User: The target is methylated-DNA--protein-cysteine methyltransferase.

Target sequence: MSIDLSAVSPFRRRVYEALLEVPKGKVTTYKELSRRIDCRSCQAVGQALKCNPFAPDVPCHRVVRASLDIGGFHGHVATDSKDVQRKIALLLEEGVVFVDDNTRVRVSSECLYHF

Starting nanobody: QLQLQESGPGLVKPSETLSLTCTVSGGSVSDEDYYWGWIRQPPGKGLEWIGHIDYDRDTDYNPSLENRVTISVDTSKNQFSLKLSSVTAADTAVYYCARFEEEYGDLDHRGQGTLVTVSS

Co-folded model of the target and the binder:
């Protein structure tokens, strides 16, 4: 089923279209996604993802921090929050590999998608 | 524990350059997950975002100020700085250095603030 992007702002449309390039089992970062659309502000990209009305079909769960730390989901950043735990579950279902790091939840660099 | 401390002159003459430094302790300006920047509060007014810089030295500035603002980072001293050129009395404010989250841009921490007065 196609996603109808005509109802969102031109900026959000650019973000979501670029994000649709990232396949299951891969992730990108806020900075790389912002670079893909020629946006200087990765925070503006993060805000567009926070408000994504098409989740998970527009896969905002596939966007992580530059350090590969899991980061936030739907505006919540605490790792033990319901939203971040759901982000982890979605990535695990898609075959994303996590680093065994007892202090942080980080995605393996092997899962990085290069635009 | 993360601490941000502003330093610099509290009095600047009109048309000169306002220059402030923020010293970071309990954290690193090289941390990829954060942006480092400046906000200010003119007397009797709300907070105004000035801009920020990341570990790759990518900058983003308030459009109303961008032609007068330079933010830079010195990783060897774990510091970042603000230069605001051609100041007027309208630039009198309390200036805060701050740390912002990468993904949403939310203010995470700020310093105590330092009053800078632009006066002849």

Reply: All structures and binding outcomes here are computed predictions, not laboratory measurements.

User: Numbering each chain sequentially, what happens with Y to N at position 104 of the binder?

Reply: Y104, in CDR3, lies against target G46, K50, G72, G75 and V77 and hydrogen-bonds to the backbone of F73 and G75. Predicted affinity falls. No reliable pose emerges, perhaps because asparagine cannot cover the same surface. The starting nanobody remains the working design.

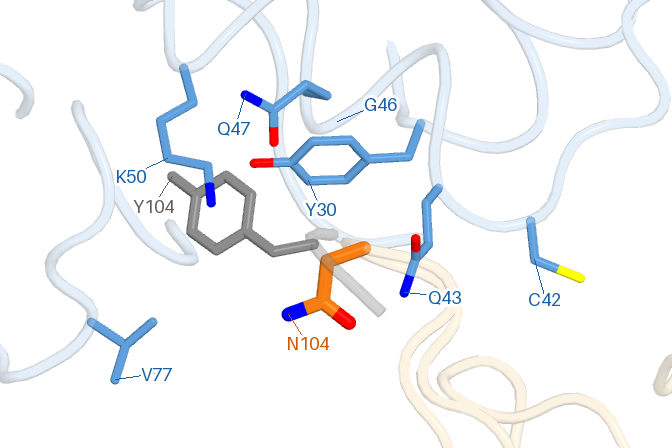
Y (gray) to N (orange) at position 104, with target residues including G46, K50 and V77 in blue. Here and below, any dashes link polar atoms that lie close in one sampled model; the discussion ignores those that don't recur across predictions.

User: What about E to A at position 103?

Reply: This CDR3 glutamate touches target Y30, forms a salt bridge with R65 and hydrogen-bonds to the G72 backbone. The swap is predicted to improve binding and joins the working design. Alanine still touches Y30, while binder E101 and D106 gain salt bridges to target R65 and K50 respectively, and binder E32 bonds to the target's S67 backbone. A smaller residue may let the loop settle better.

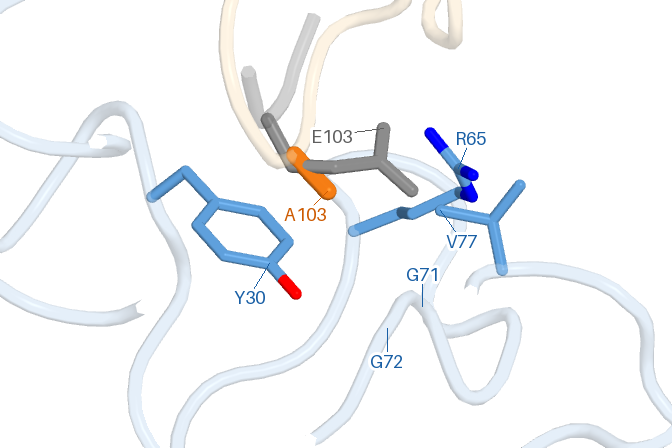
E to A at position 103, with target Y30, R65 and G72.

User: And D to F at position 60, E to D at 101 and A to E at 103?

Reply: D60, in CDR2, grazes target R40 and S41; E101 pairs with target R65, and A103 touches target Y30. This candidate is a much poorer predicted binder, with no dependable pose. Reversing the previous gain may contribute, but the effects cannot be separated.

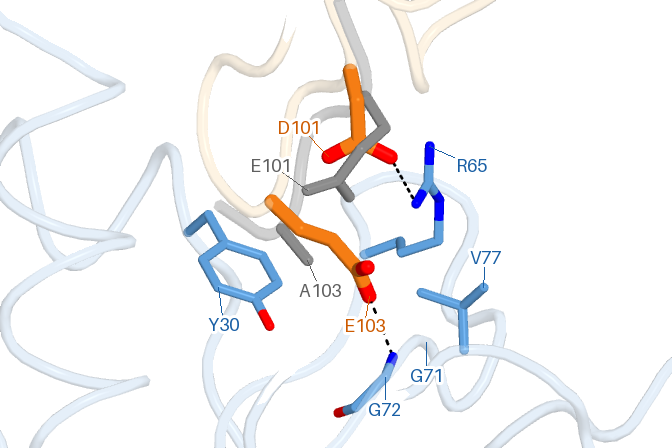
A to E at position 103 and E to D at 101, with target Y30 and R65.

User: What does G to K at position 105 do?

Reply: The backbone of this CDR3 glycine hydrogen-bonds to target Q43. Predicted affinity is essentially unchanged, so glycine stays. Lysine keeps that bond and rests against target C42 and Q43, but hydrogen bonds to target S67 and Q47 disappear elsewhere, possibly offsetting the added contact.

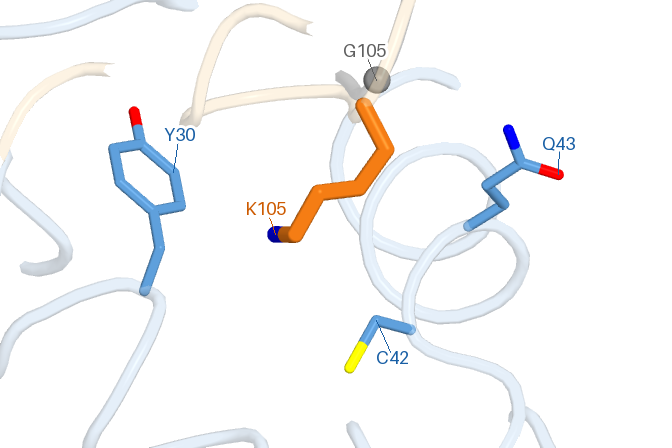
G to K at position 105, with target C42 and Q43.

User: How about Y to A at position 35?

Reply: Y35, in CDR1, leans on target C42. The swap is expected to hurt. The candidate cannot be placed reliably, and a methyl group is probably too small to replace the ring.

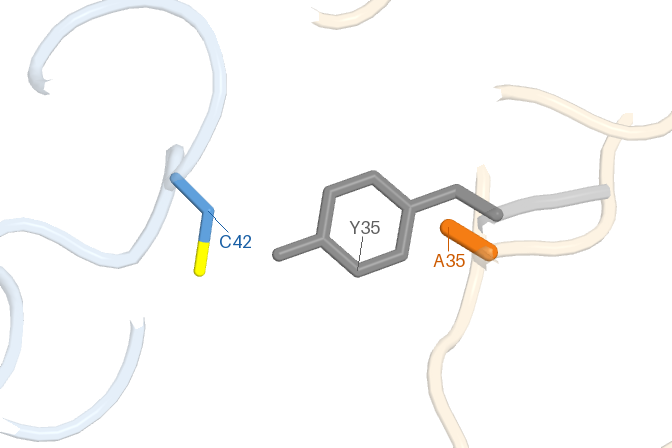
Y to A at position 35, with target C42.

User: And Y to R at position 35 with G to K at 105?

Reply: Y35 contacts target C42, and G105 bonds to target Q43. Predicted affinity falls sharply, leaving the pose uncertain. Since the lysine alone is neutral, suspicion falls on arginine or the combination: extra positive charge may suit this basic site poorly.

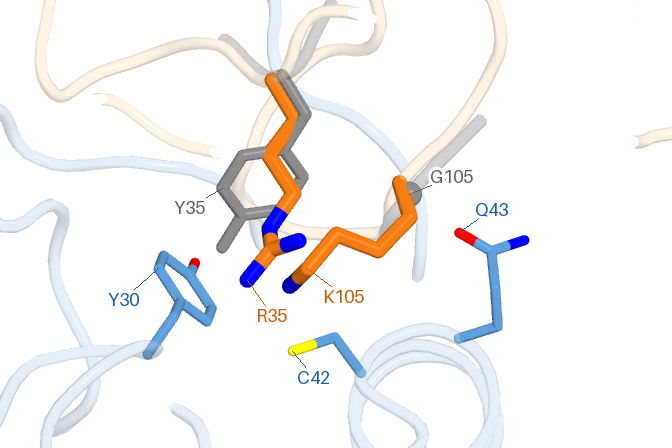
Y to R at position 35 and G to K at 105, with target C42 and Q43.

User: What about Y to S at position 104?

Reply: The tyrosine sits between the target helix carrying G46 and K50 and the loop carrying G72, G75 and V77. Serine is predicted to impair binding greatly. No convincing pose results, suggesting that a hydroxyl on a short side chain cannot substitute for the ring.

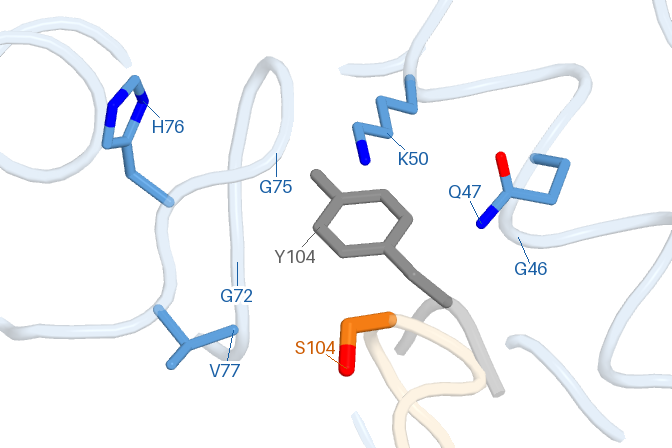
Y to S at position 104, with target G46, K50, G72 and G75.

User: What comes of E to L at position 32 with E to D at 101?

Reply: E32, in CDR1, touches target A66 and S67 and bonds to the S67 backbone; E101 pairs with target R65. Predicted affinity rises substantially, and both swaps enter the working design. Leucine keeps the packing without the hydrogen bond, aspartate keeps the salt bridge, and binder D60 now rests against target R40. Leucine may cost less to bury than a charge, or the shorter acid may fit better; neither is tested alone.

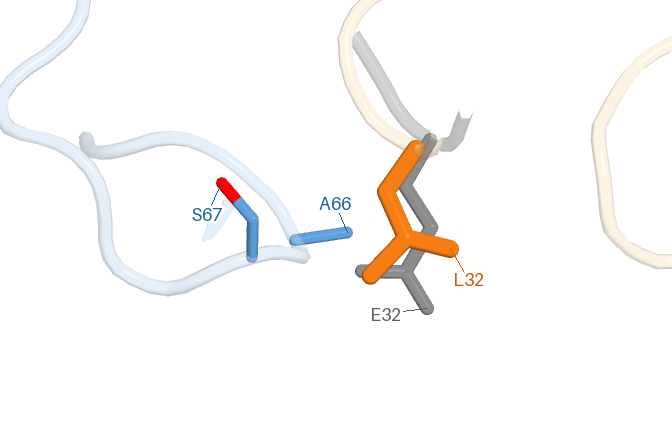
E to L at position 32, with target A66 and S67.

User: And Y to D at position 104?

Reply: The tyrosine still lies between helix and loop, now bonding to the backbone of target G72, F73 and G75. This candidate is a far poorer predicted binder and has no trustworthy pose. Aspartate probably loses the ring's packing while bringing negative charge near backbone carbonyls.

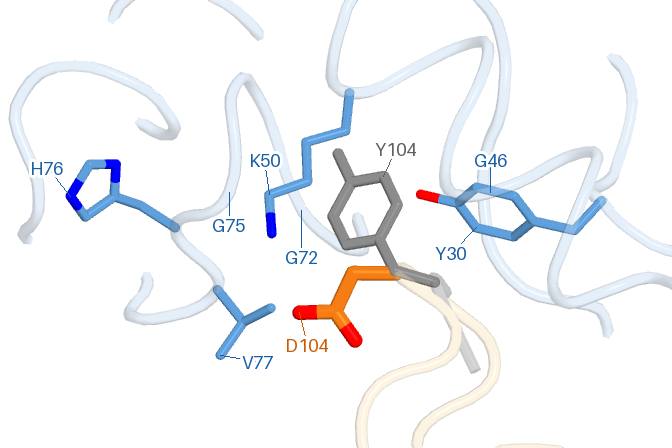
Y to D at position 104, with target G46, K50, G72 and G75.

User: How about D to Y at position 33, A to L at 103 and Y to N at 104?

Reply: D33, in CDR1, contacts target R65 and S67 and forms a salt bridge with target R104, though it lies near the target's like-charged D69. A103 touches target Y30, and Y104 occupies its glycine-lined pocket. Together the swaps are expected to hurt badly. The pose is unresolved; losing Y104 is a plausible cause, given its earlier results, but the others may contribute.

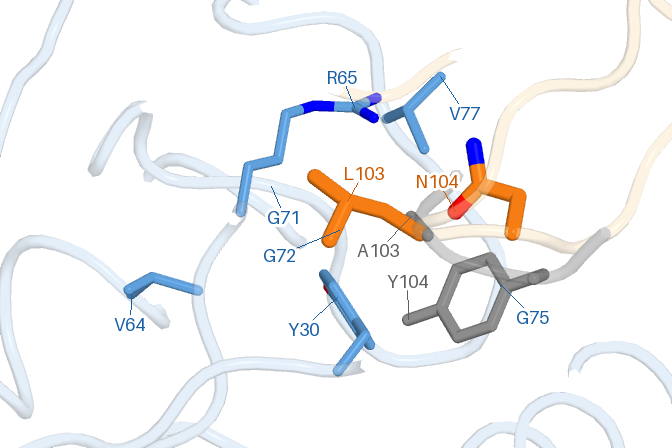
Y to N at position 104 and A to L at 103, laid onto the earlier design's pose, with target Y30, R65 and G72.

User: What about F to W at position 100, A to R at 103 and G to F at 105?

Reply: In CDR3, F100 brushes target Q43, A103 meets target Y30, and G105 now only skims target C42 and Q43. Predicted affinity falls steeply, and no clear pose emerges. Arginine could crowd the loop or repel target R65, although no swap can be singled out.

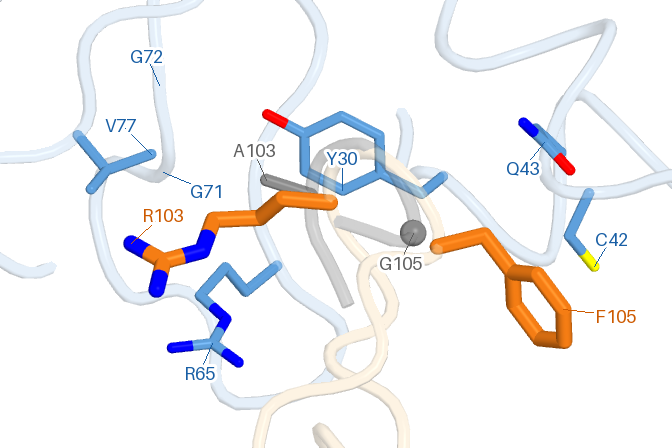
A to R at position 103 and G to F at 105, with target Y30, C42, Q43 and R65.

User: And D to E at position 31, D to Y at 60 and G to F at 105?

Reply: D31, in CDR1, has no lasting target contact, D60 rests on target R40, and G105 skims target C42 and Q43. This candidate is a better predicted binder and becomes the working design. E31 remains unengaged, Y60 lies against R40, and F105 covers C42 and Q43. Binder D33 gains bonds to the target's A66 and S67 backbone, while some contacts with target R65 disappear. The rings may add useful packing, but the gain belongs to the group.

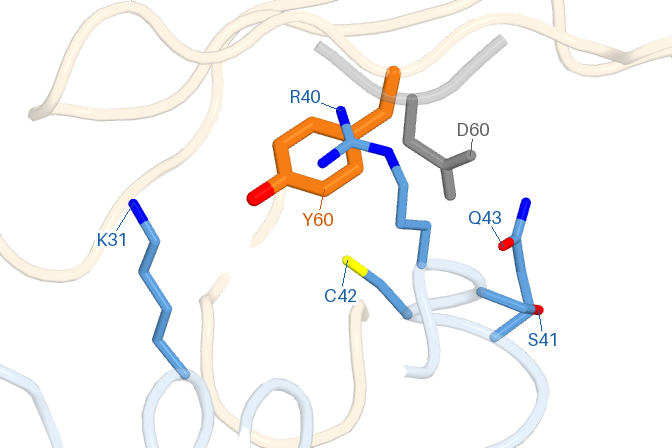
D to Y at position 60, with target R40, S41 and C42.

User: What happens with D to Q at position 56 and Y to E at 60?

Reply: In CDR2, D56 forms a salt bridge with target K31, and Y60 lies against target R40. The pair is predicted to impair binding severely. Q56 touches K31 and hydrogen-bonds to target R35, while E60 bonds to target S41 and the C42 backbone. However, binder Y55, T59 and D106 lose their respective contacts with target K31, R40 and K50. The new hydrogen bonds apparently cannot repay the lost salt bridges and packing.

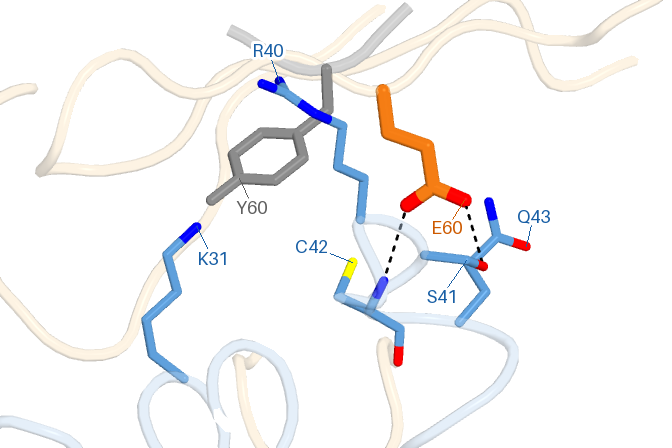
Y to E at position 60, with target R40, S41 and C42.

User: How about Y to R at position 55 with T to G at 59?

Reply: Also in CDR2, Y55 touches target K31 and A66, and the T59 backbone bonds to target R40. Predicted affinity falls a long way. R55 keeps the packing but puts positive charge beside K31, and G59 loses hold of R40. The salt bridge from binder D33 to target R104 also goes. Repulsion and a looser loop could both contribute.

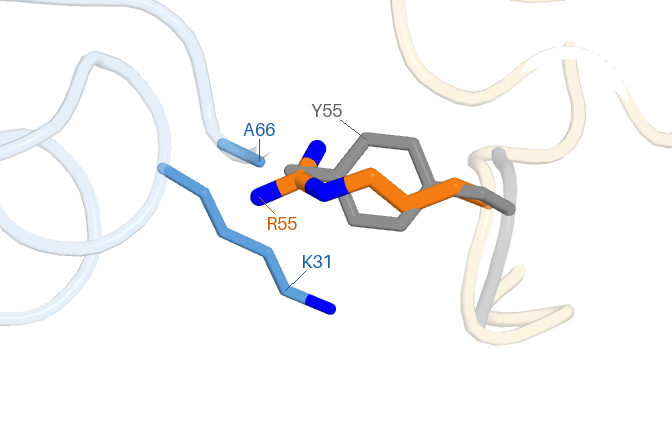
Y to R at position 55, with target K31 and A66.

User: And S to T at position 30, F to G at 100 and A to S at 103?

Reply: Binder S30, in CDR1, and F100 make no persistent target contact; A103 touches target Y30. The combination is expected to hurt considerably. S103 keeps that contact and bonds to target R65, while positions 30 and 100 stay unengaged. Elsewhere, contacts shift around target K31, R40, C42 and Q43 without clearly explaining the drop. F100 might support the shape of CDR3.

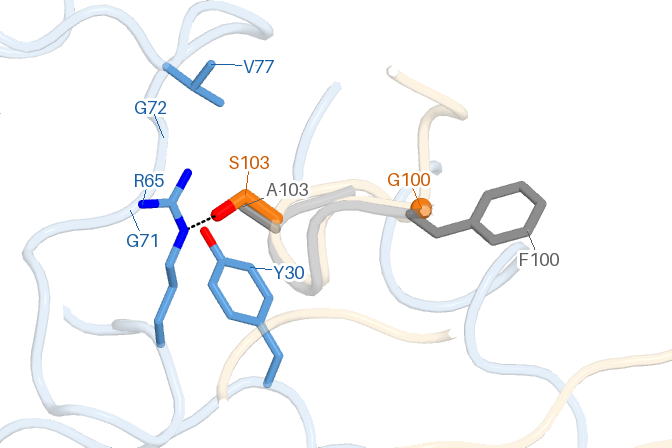
A to S at position 103 and F to G at 100, with target Y30 and R65.

User: What does Y to F at position 104 do?

Reply: Y104 nestles against target G46, L49, K50, G72, G75 and V77 and bonds to the backbone from G72 to G75. Predicted affinity holds about level, and tyrosine stays. Phenylalanine loses those hydrogen bonds but keeps the packing and also rests on target F73, suggesting that the ring matters more than the hydroxyl.

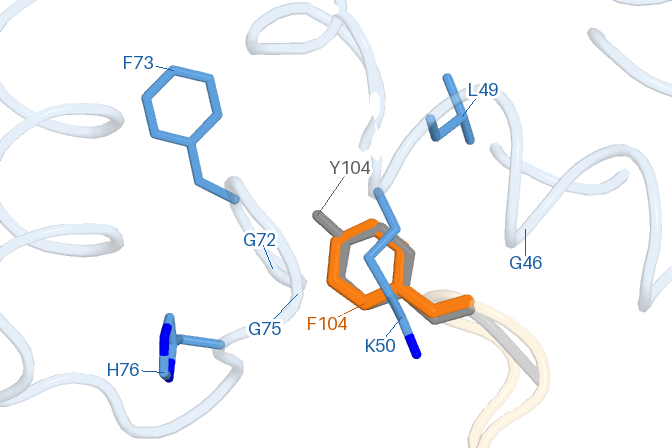
Y to F at position 104, with target G46, L49, K50 and F73.

User: Which design comes out best overall?

Reply: The working design, a far better predicted binder than the start, with a confidently modelled interface. It carries D to E at position 31, E to L at 32, D to Y at 60, E to D at 101, E to A at 103 and G to F at 105.

Final sequence: QLQLQESGPGLVKPSETLSLTCTVSGGSVSELDYYWGWIRQPPGKGLEWIGHIDYDRDTYYNPSLENRVTISVDTSKNQFSLKLSSVTAADTAVYYCARFDEAYFDLDHRGQGTLVTVSS

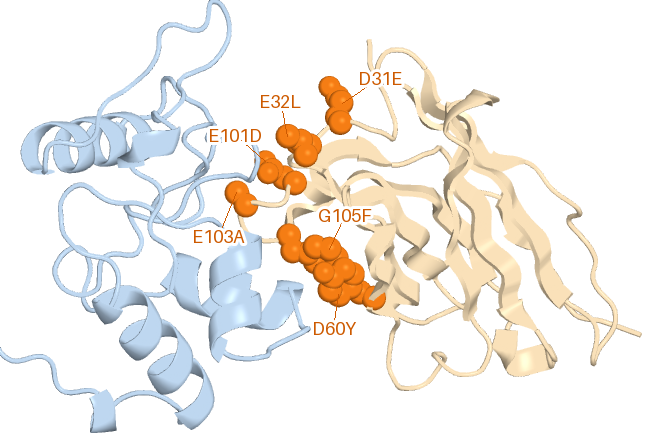
The whole final complex, with the target pale blue, the binder pale orange and side chains that differ from the start as orange spheres.

User: What does this target want from a binder?

Reply: The predictions most clearly favor an aromatic ring at binder position 104, tyrosine at 35 against target C42, and small alanine over glutamate at 103 beside target Y30.

The modelled interface also matches the target's basic residues with acids: binder D54, D56 and D58 face K31, D101 faces R65, D33 faces R104, and D106 faces K50. Leucine at 32, aspartate at 101 and rings at 60 and 105 are favored only as parts of combinations.

The predictions argue against small polar residues at 104 and alanine at 35. Less directly, through combined swaps, they disfavor arginine at 35, 55 or 103, glycine at 59 or 100, and trading salt bridges and packing for extra hydrogen bonds.